# Interface changes in a minibinder against an MPN domain-containing protein

The target was an MPN domain-containing protein from Sphingomonadaceae.

Target sequence: MSSIPVAPPRAAFRKLDAEHVAIALFAPIRDLATEVAMFAYVDSDWRLLGVRTRPSNETGTVDVPIRAIVADALVFDAAGVVMAHNHPSGDPTPSEGDRALTRRLARALDGVGVRLIDHLVLAGPETASFRRIGLL

Starting binder sequence: MTNLEIWFFAIEVLYSDDEEDIKELAKLIRENGVSERFLKDILELFYVFNKDVYEKIIELLKEN

No binding measurements were involved; every structure and outcome described here was predicted.

## The end of helix 1

The first step, Y15F/D17G, raised predicted affinity. Binder Y15, near the end of helix 1, had hydrogen-bonded to target R10, L48 and L49. F15 lost these bonds but kept its ring against target F13 and L48, while G17, in the adjoining loop, gave up a salt bridge to target R10. The lost contacts did not explain the gain, although they suggested that these polar interactions were dispensable. This variant became the parent sequence, on which further changes were made.

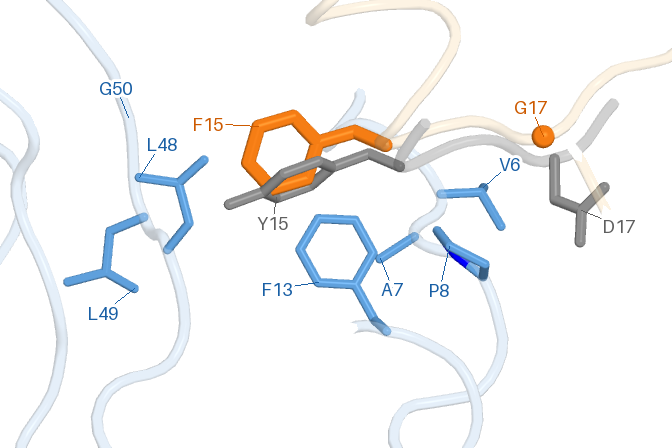
Y15F/D17G near target F13, L48 and L49, with old side chains in gray, new ones in orange and target residues in blue. These views use one predicted model apiece and draw its polar contacts as dashes; the text goes by what most predictions agree on, which may be fewer bonds.

## The nonpolar faces of helices 1 and 3

With R37V/F49D, predicted affinity fell steeply, and no reliable binding mode emerged. In helix 3, binder R37 had formed a salt bridge with target D31, and F49 had nestled among target F13, R14, V21 and L25, with a main-chain hydrogen bond to R14. Valine could not keep the charge pair, and burying aspartate in a largely nonpolar pocket was probably costly.

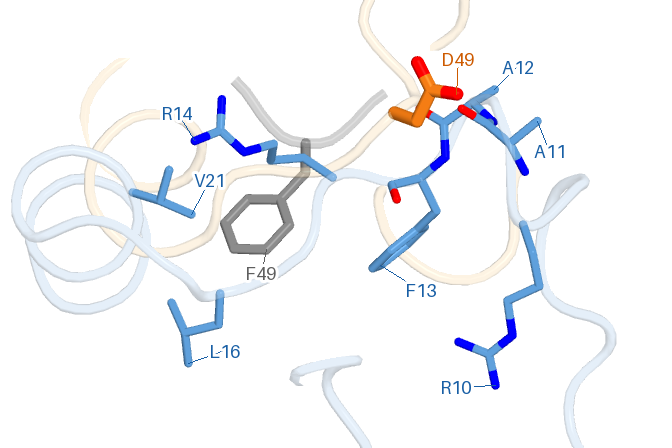
F49D laid onto the parent's pose, near target F13, R14 and V21.

I11Y/L45S was also a far poorer predicted binder, and its placement was uncertain. Binder I11 and L45 had converged on target L25 from helices 1 and 3, with I11 also reaching target V51. Tyrosine may have crowded this patch, while the small, polar serine may have left it uncovered.

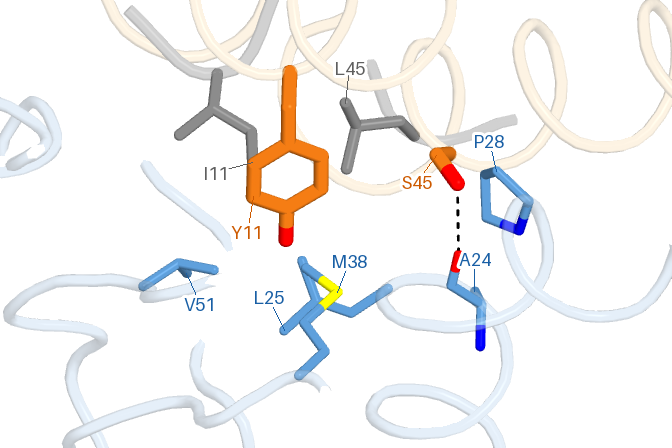
I11Y/L45S beside target A24, L25 and V51.

The modelled interaction weakened with F8Q/L14V, both in helix 1. Binder F8 had lain across target M38, V51, R52 and T53, whereas Q8 only grazed V51 and T53, and V14 scarcely reached target F13. Contacts around target P28 also shifted. Glutamine was plausibly a poor substitute for a broad ring on this strand surface, although the step did not separate the two changes.

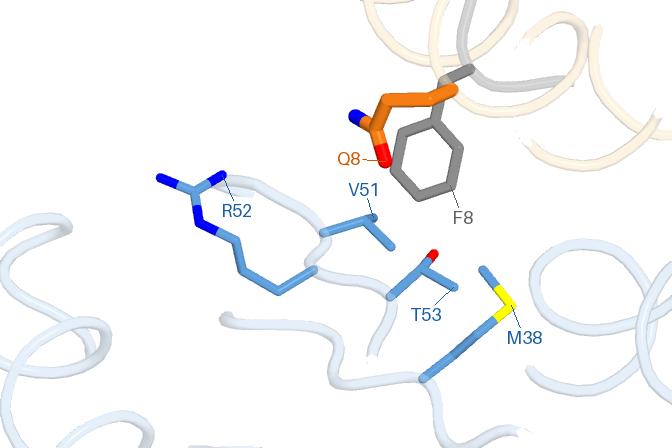
F8Q with target M38, V51, R52 and T53.

L14V/F49M was computed to be highly unfavorable. Binder V14 still touched target F13, but M49 contacted only target L48, having lost both the phenylalanine's pocket and its backbone bond to target R14. Hydrophobicity alone therefore seemed insufficient at position 49, where a flexible chain had replaced a flat ring.

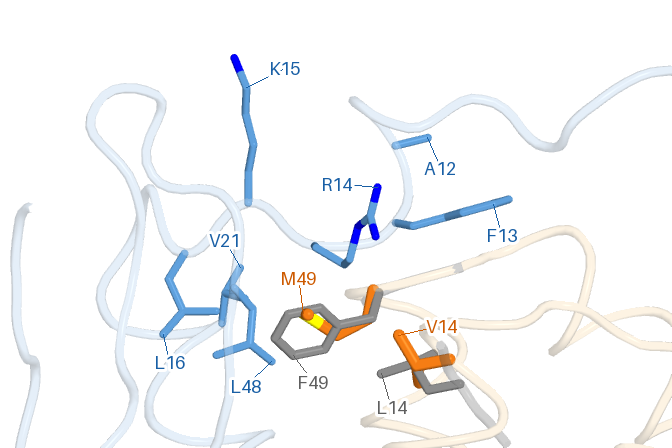
L14V/F49M among target F13, R14, V21 and L48.

After V48I/F49Q, the modelled interaction became much weaker. Binder I48 met target R14 and V21 instead of V21 and A24. Binder Q49 still hydrogen-bonded to the backbone of target R14 but no longer covered target F13, V21 or L25, and binder I11 also lost L25. A hydrogen bond apparently could not stand in for this nonpolar burial.

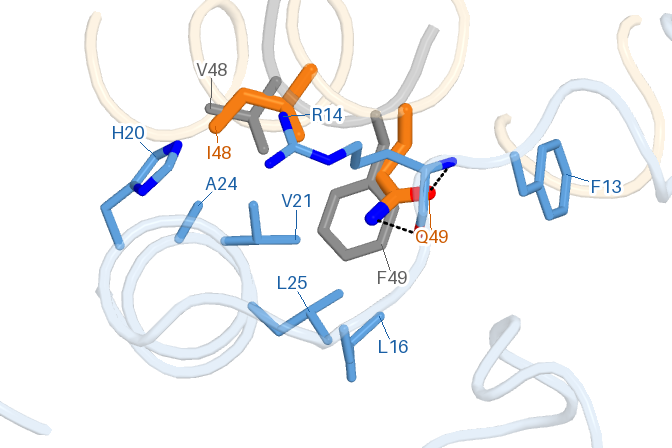
V48I/F49Q with target F13, R14, V21 and A24.

D41E/F49Y lowered predicted affinity sharply and left no dependable model of the complex. Both changes were chemically modest. Glutamate lengthened a binder side chain that had rested on target A27, and tyrosine added a hydroxyl to the ring at position 49. The pocket may have lacked room or a partner for that hydroxyl, but no contacts were available to confirm this.

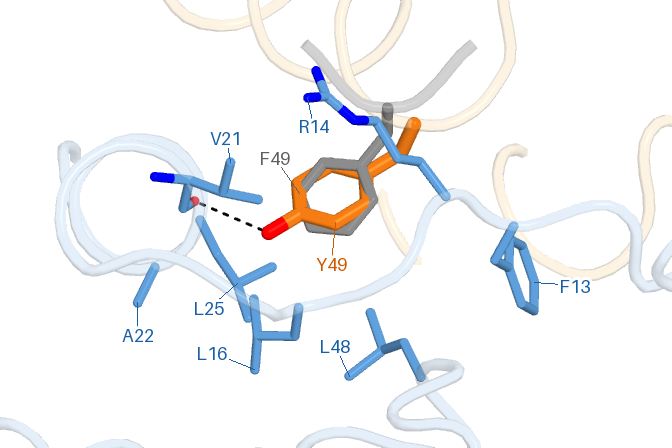
F49Y near target F13, L16, V21 and L25.

The next step, I11M/D52E, produced a much poorer predicted binder. Binder M11 retained target L25 and V51 and added target I4, while E52, in helix 4, gained a salt bridge to target R10. Elsewhere, the bridge between binder R37 and target D31 disappeared. Since contacts were mostly gained, they did not readily explain so large a decline; the cost of ordering a flexible methionine was one possibility.

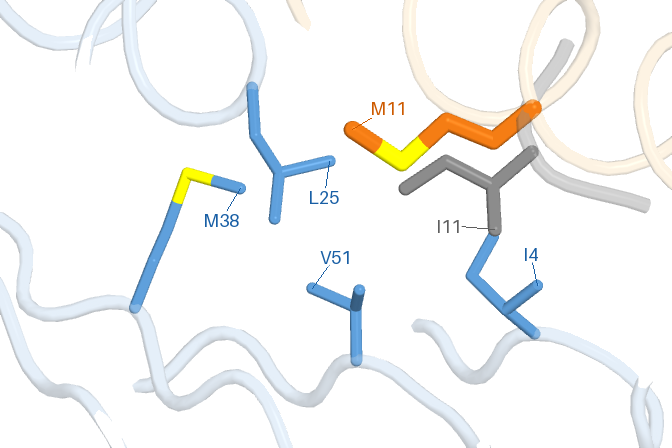
I11M with target I4, L25, M38 and V51.

Predicted affinity also dropped greatly with L45K/F49R, for which no trustworthy pose was found. Both original binder residues had leaned on target L25. Their replacements would have brought positive charges onto a nonpolar surface close to target R14, probably adding repulsion to the cost of shedding water.

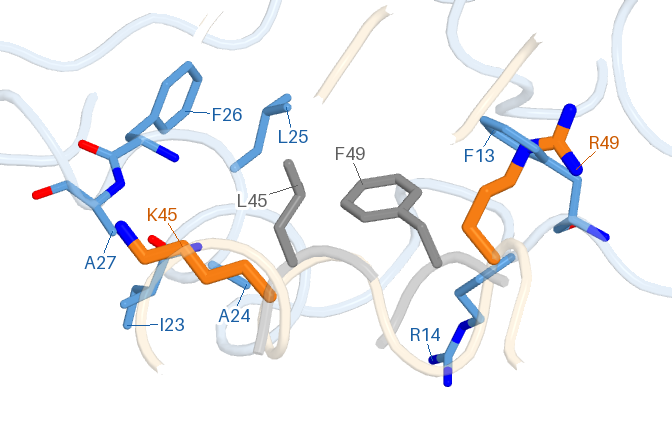
L45K/F49R laid onto the parent's pose, near target F13, R14 and L25.

I11M/F15Y, which restored the starting tyrosine, was computed to be strongly unfavorable. Binder M11 again reached target I4, and Y15 regained a hydrogen bond to the backbone of target L48 while adding target V6, A7 and P8. Once more, broader contact accompanied a worse result. The recurrence cast suspicion on methionine, although reversing Y15F could also have contributed.

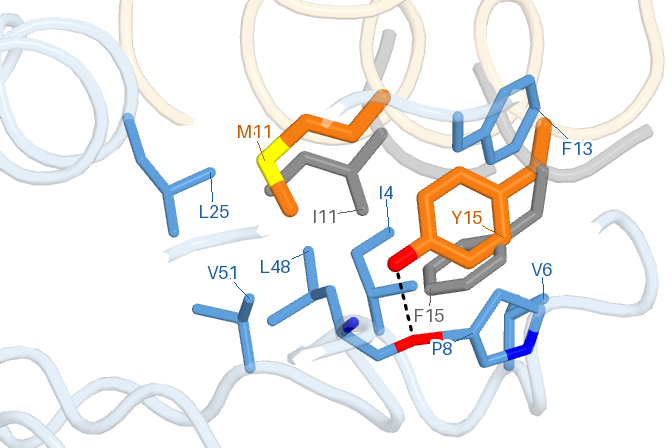
I11M/F15Y among target I4, F13, L25 and L48.

F8L/L45V greatly weakened the modelled interaction. Binder L8 kept only target T53 of the surface that phenylalanine had covered. V45 still touched target L25, but binder L4, W7 and I11 lost target P28, A27 and L25, respectively. Shrinking these two side chains appeared to loosen the wider interface, even though both remained nonpolar.

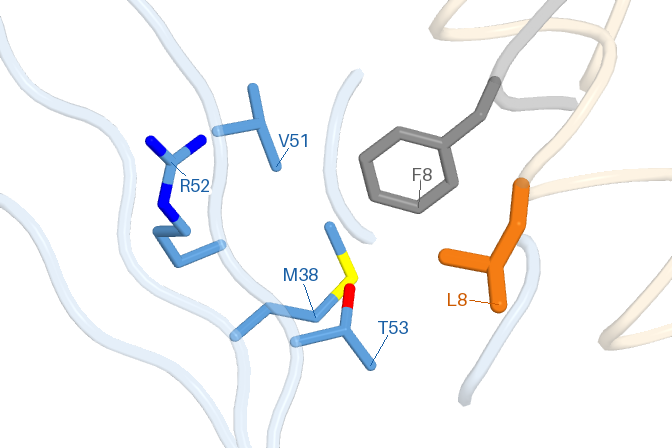
F8L beside target M38, V51, R52 and T53.

L45A/F49I likewise gave a far poorer predicted binder. Binder A45 lost target L25 and merely brushed A24. I49 preserved the backbone bond to target R14 and contact with target F13 and L25, but no longer reached V21, and the contacts of helix 1 rearranged. Together, the smaller residues probably underfilled the space between helix 3 and the target.

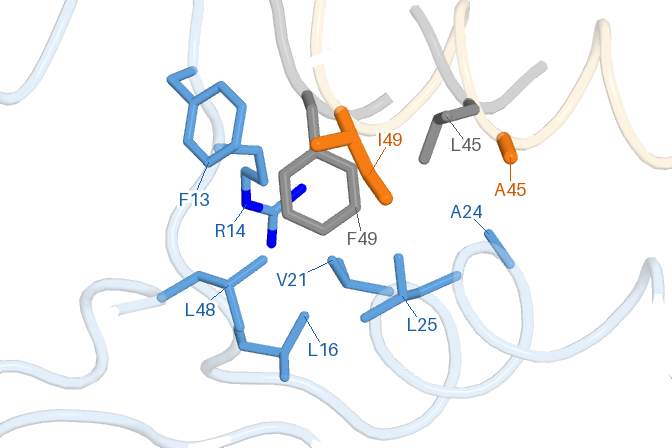
L45A/F49I with target F13, V21, A24 and L25.

## The loop after helix 3

Predicted affinity rose with V13A/N50D. Binder N50 had only skimmed target P8, A12 and F13, whereas D50 formed a salt bridge with target R10, which also gained hydrogen bonds to the backbone of binder L14 and F15. Binder position 13, in helix 1, made no persistent target contact before or after. Aspartate may thus have held the arginine against the end of helix 1, although an indirect contribution from alanine could not be excluded. Both changes entered the parent sequence.

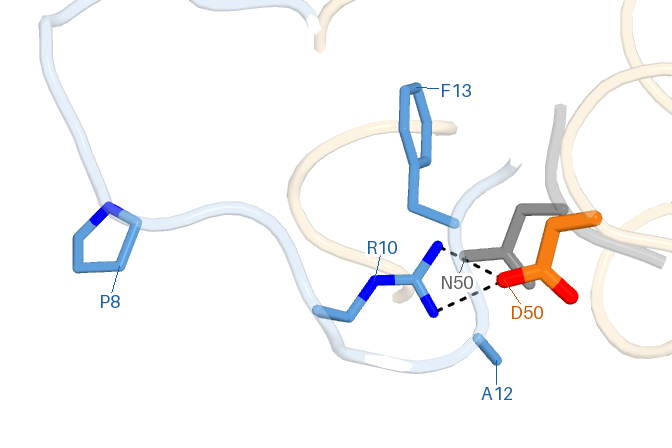
N50D near target P8, R10, A12 and F13.

## Around target L25 and V51

E12Y/L45R caused a large fall in predicted affinity, with no well-defined bound arrangement. Binder E12, in helix 1, had made no lasting target contact, while L45 had rested against target L25. A charged arginine on that nonpolar patch was the likelier cause, consistent with the earlier steps that replaced L45, though none had changed it alone.

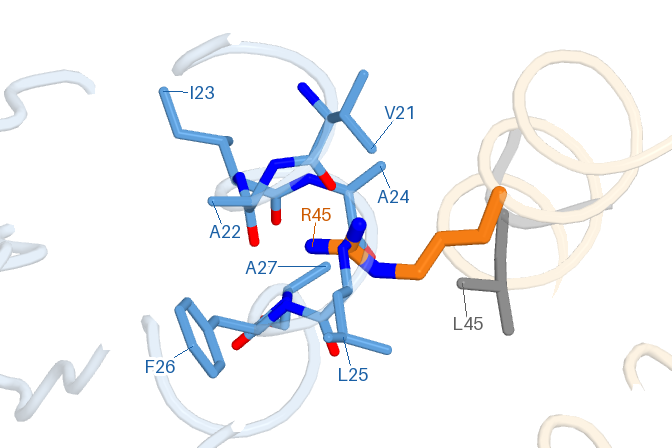
L45R laid onto the parent's pose, near target A24, L25 and A27.

With I11L/L14V, the modelled interaction grew stronger. Binder L11 kept target L25 and V51 but released target I4, which I11 had touched in this parent sequence. Binder V14 left target F13 while retaining its backbone bond to target R10; binder S16 gained a similar bond, and F15 lost target L48. Leucine's branching may have fitted the patch better, or the end of the helix may have settled around the arginine. Both changes were carried forward, and the earlier losses involving L14V appeared to depend on its partner changes or on the surrounding sequence.

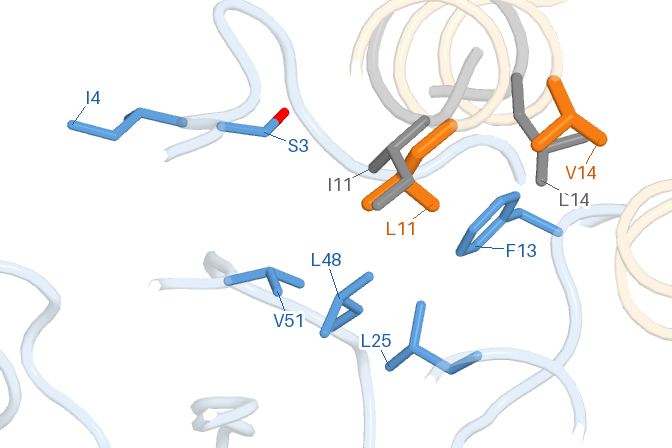
I11L/L14V with target I4, F13, L25 and V51.

L11M/E44A was computed to be unfavorable. Binder M11 again added target I4 to L25 and V51, while A44, in helix 3, lost the glutamate's faint contact with target A24. Binder V14 regained target F13, and F15 lost target P5. These small shifts offered no clear explanation, but methionine at position 11 had now accompanied a decline with three different partners, suggesting that a branched side chain suited the site better. The parent sequence was retained.

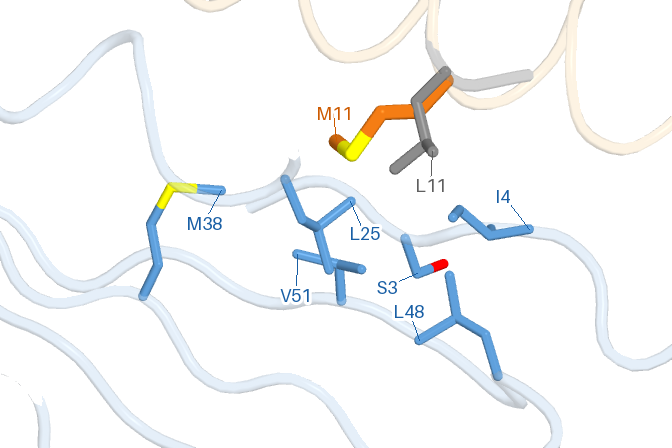
L11M beside target I4, L25 and V51.

## The interface as a whole

The best design carried I11L/V13A/L14V/Y15F/D17G/N50D. It was a far better predicted binder than the starting sequence, and its interface was modelled with confidence.

Final binder sequence: MTNLEIWFFALEAVFSGDEEDIKELAKLIRENGVSERFLKDILELFYVFDKDVYEKIIELLKEN

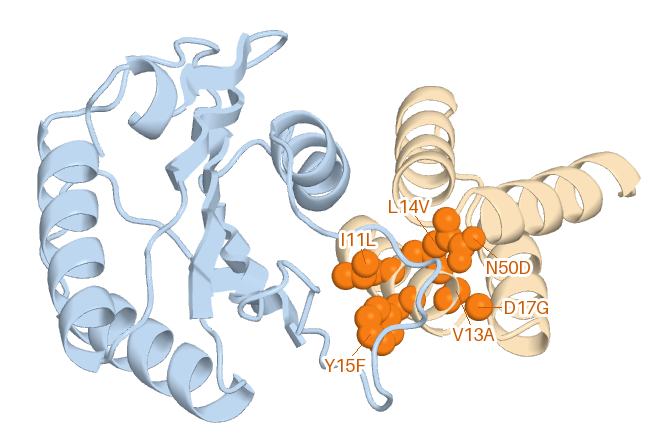
The final complex, with the target in pale blue, the binder in pale orange and side chains that differ from the start as orange spheres.

The predictions favored a closely fitted nonpolar face, with binder W7, L11 and L45 surrounding target L25, F8 covering target V51 and T53, F15 against target F13, and F49 filling the pocket between target F13 and V21. At the edges, they favored an acidic binder residue at position 50 and backbone hydrogen bonds from positions 14 to 16, all directed at target R10, while binder R37 remained paired with target D31.

Because changes always came in pairs, the preferences of single positions remained inferences. Within that limit, the predictions argued against replacing F49, placing smaller or charged residues at position 45, removing the ring at position 8, or using methionine or tyrosine at position 11. Side-chain shape and chemistry appeared to matter more to predicted affinity than simply adding contacts.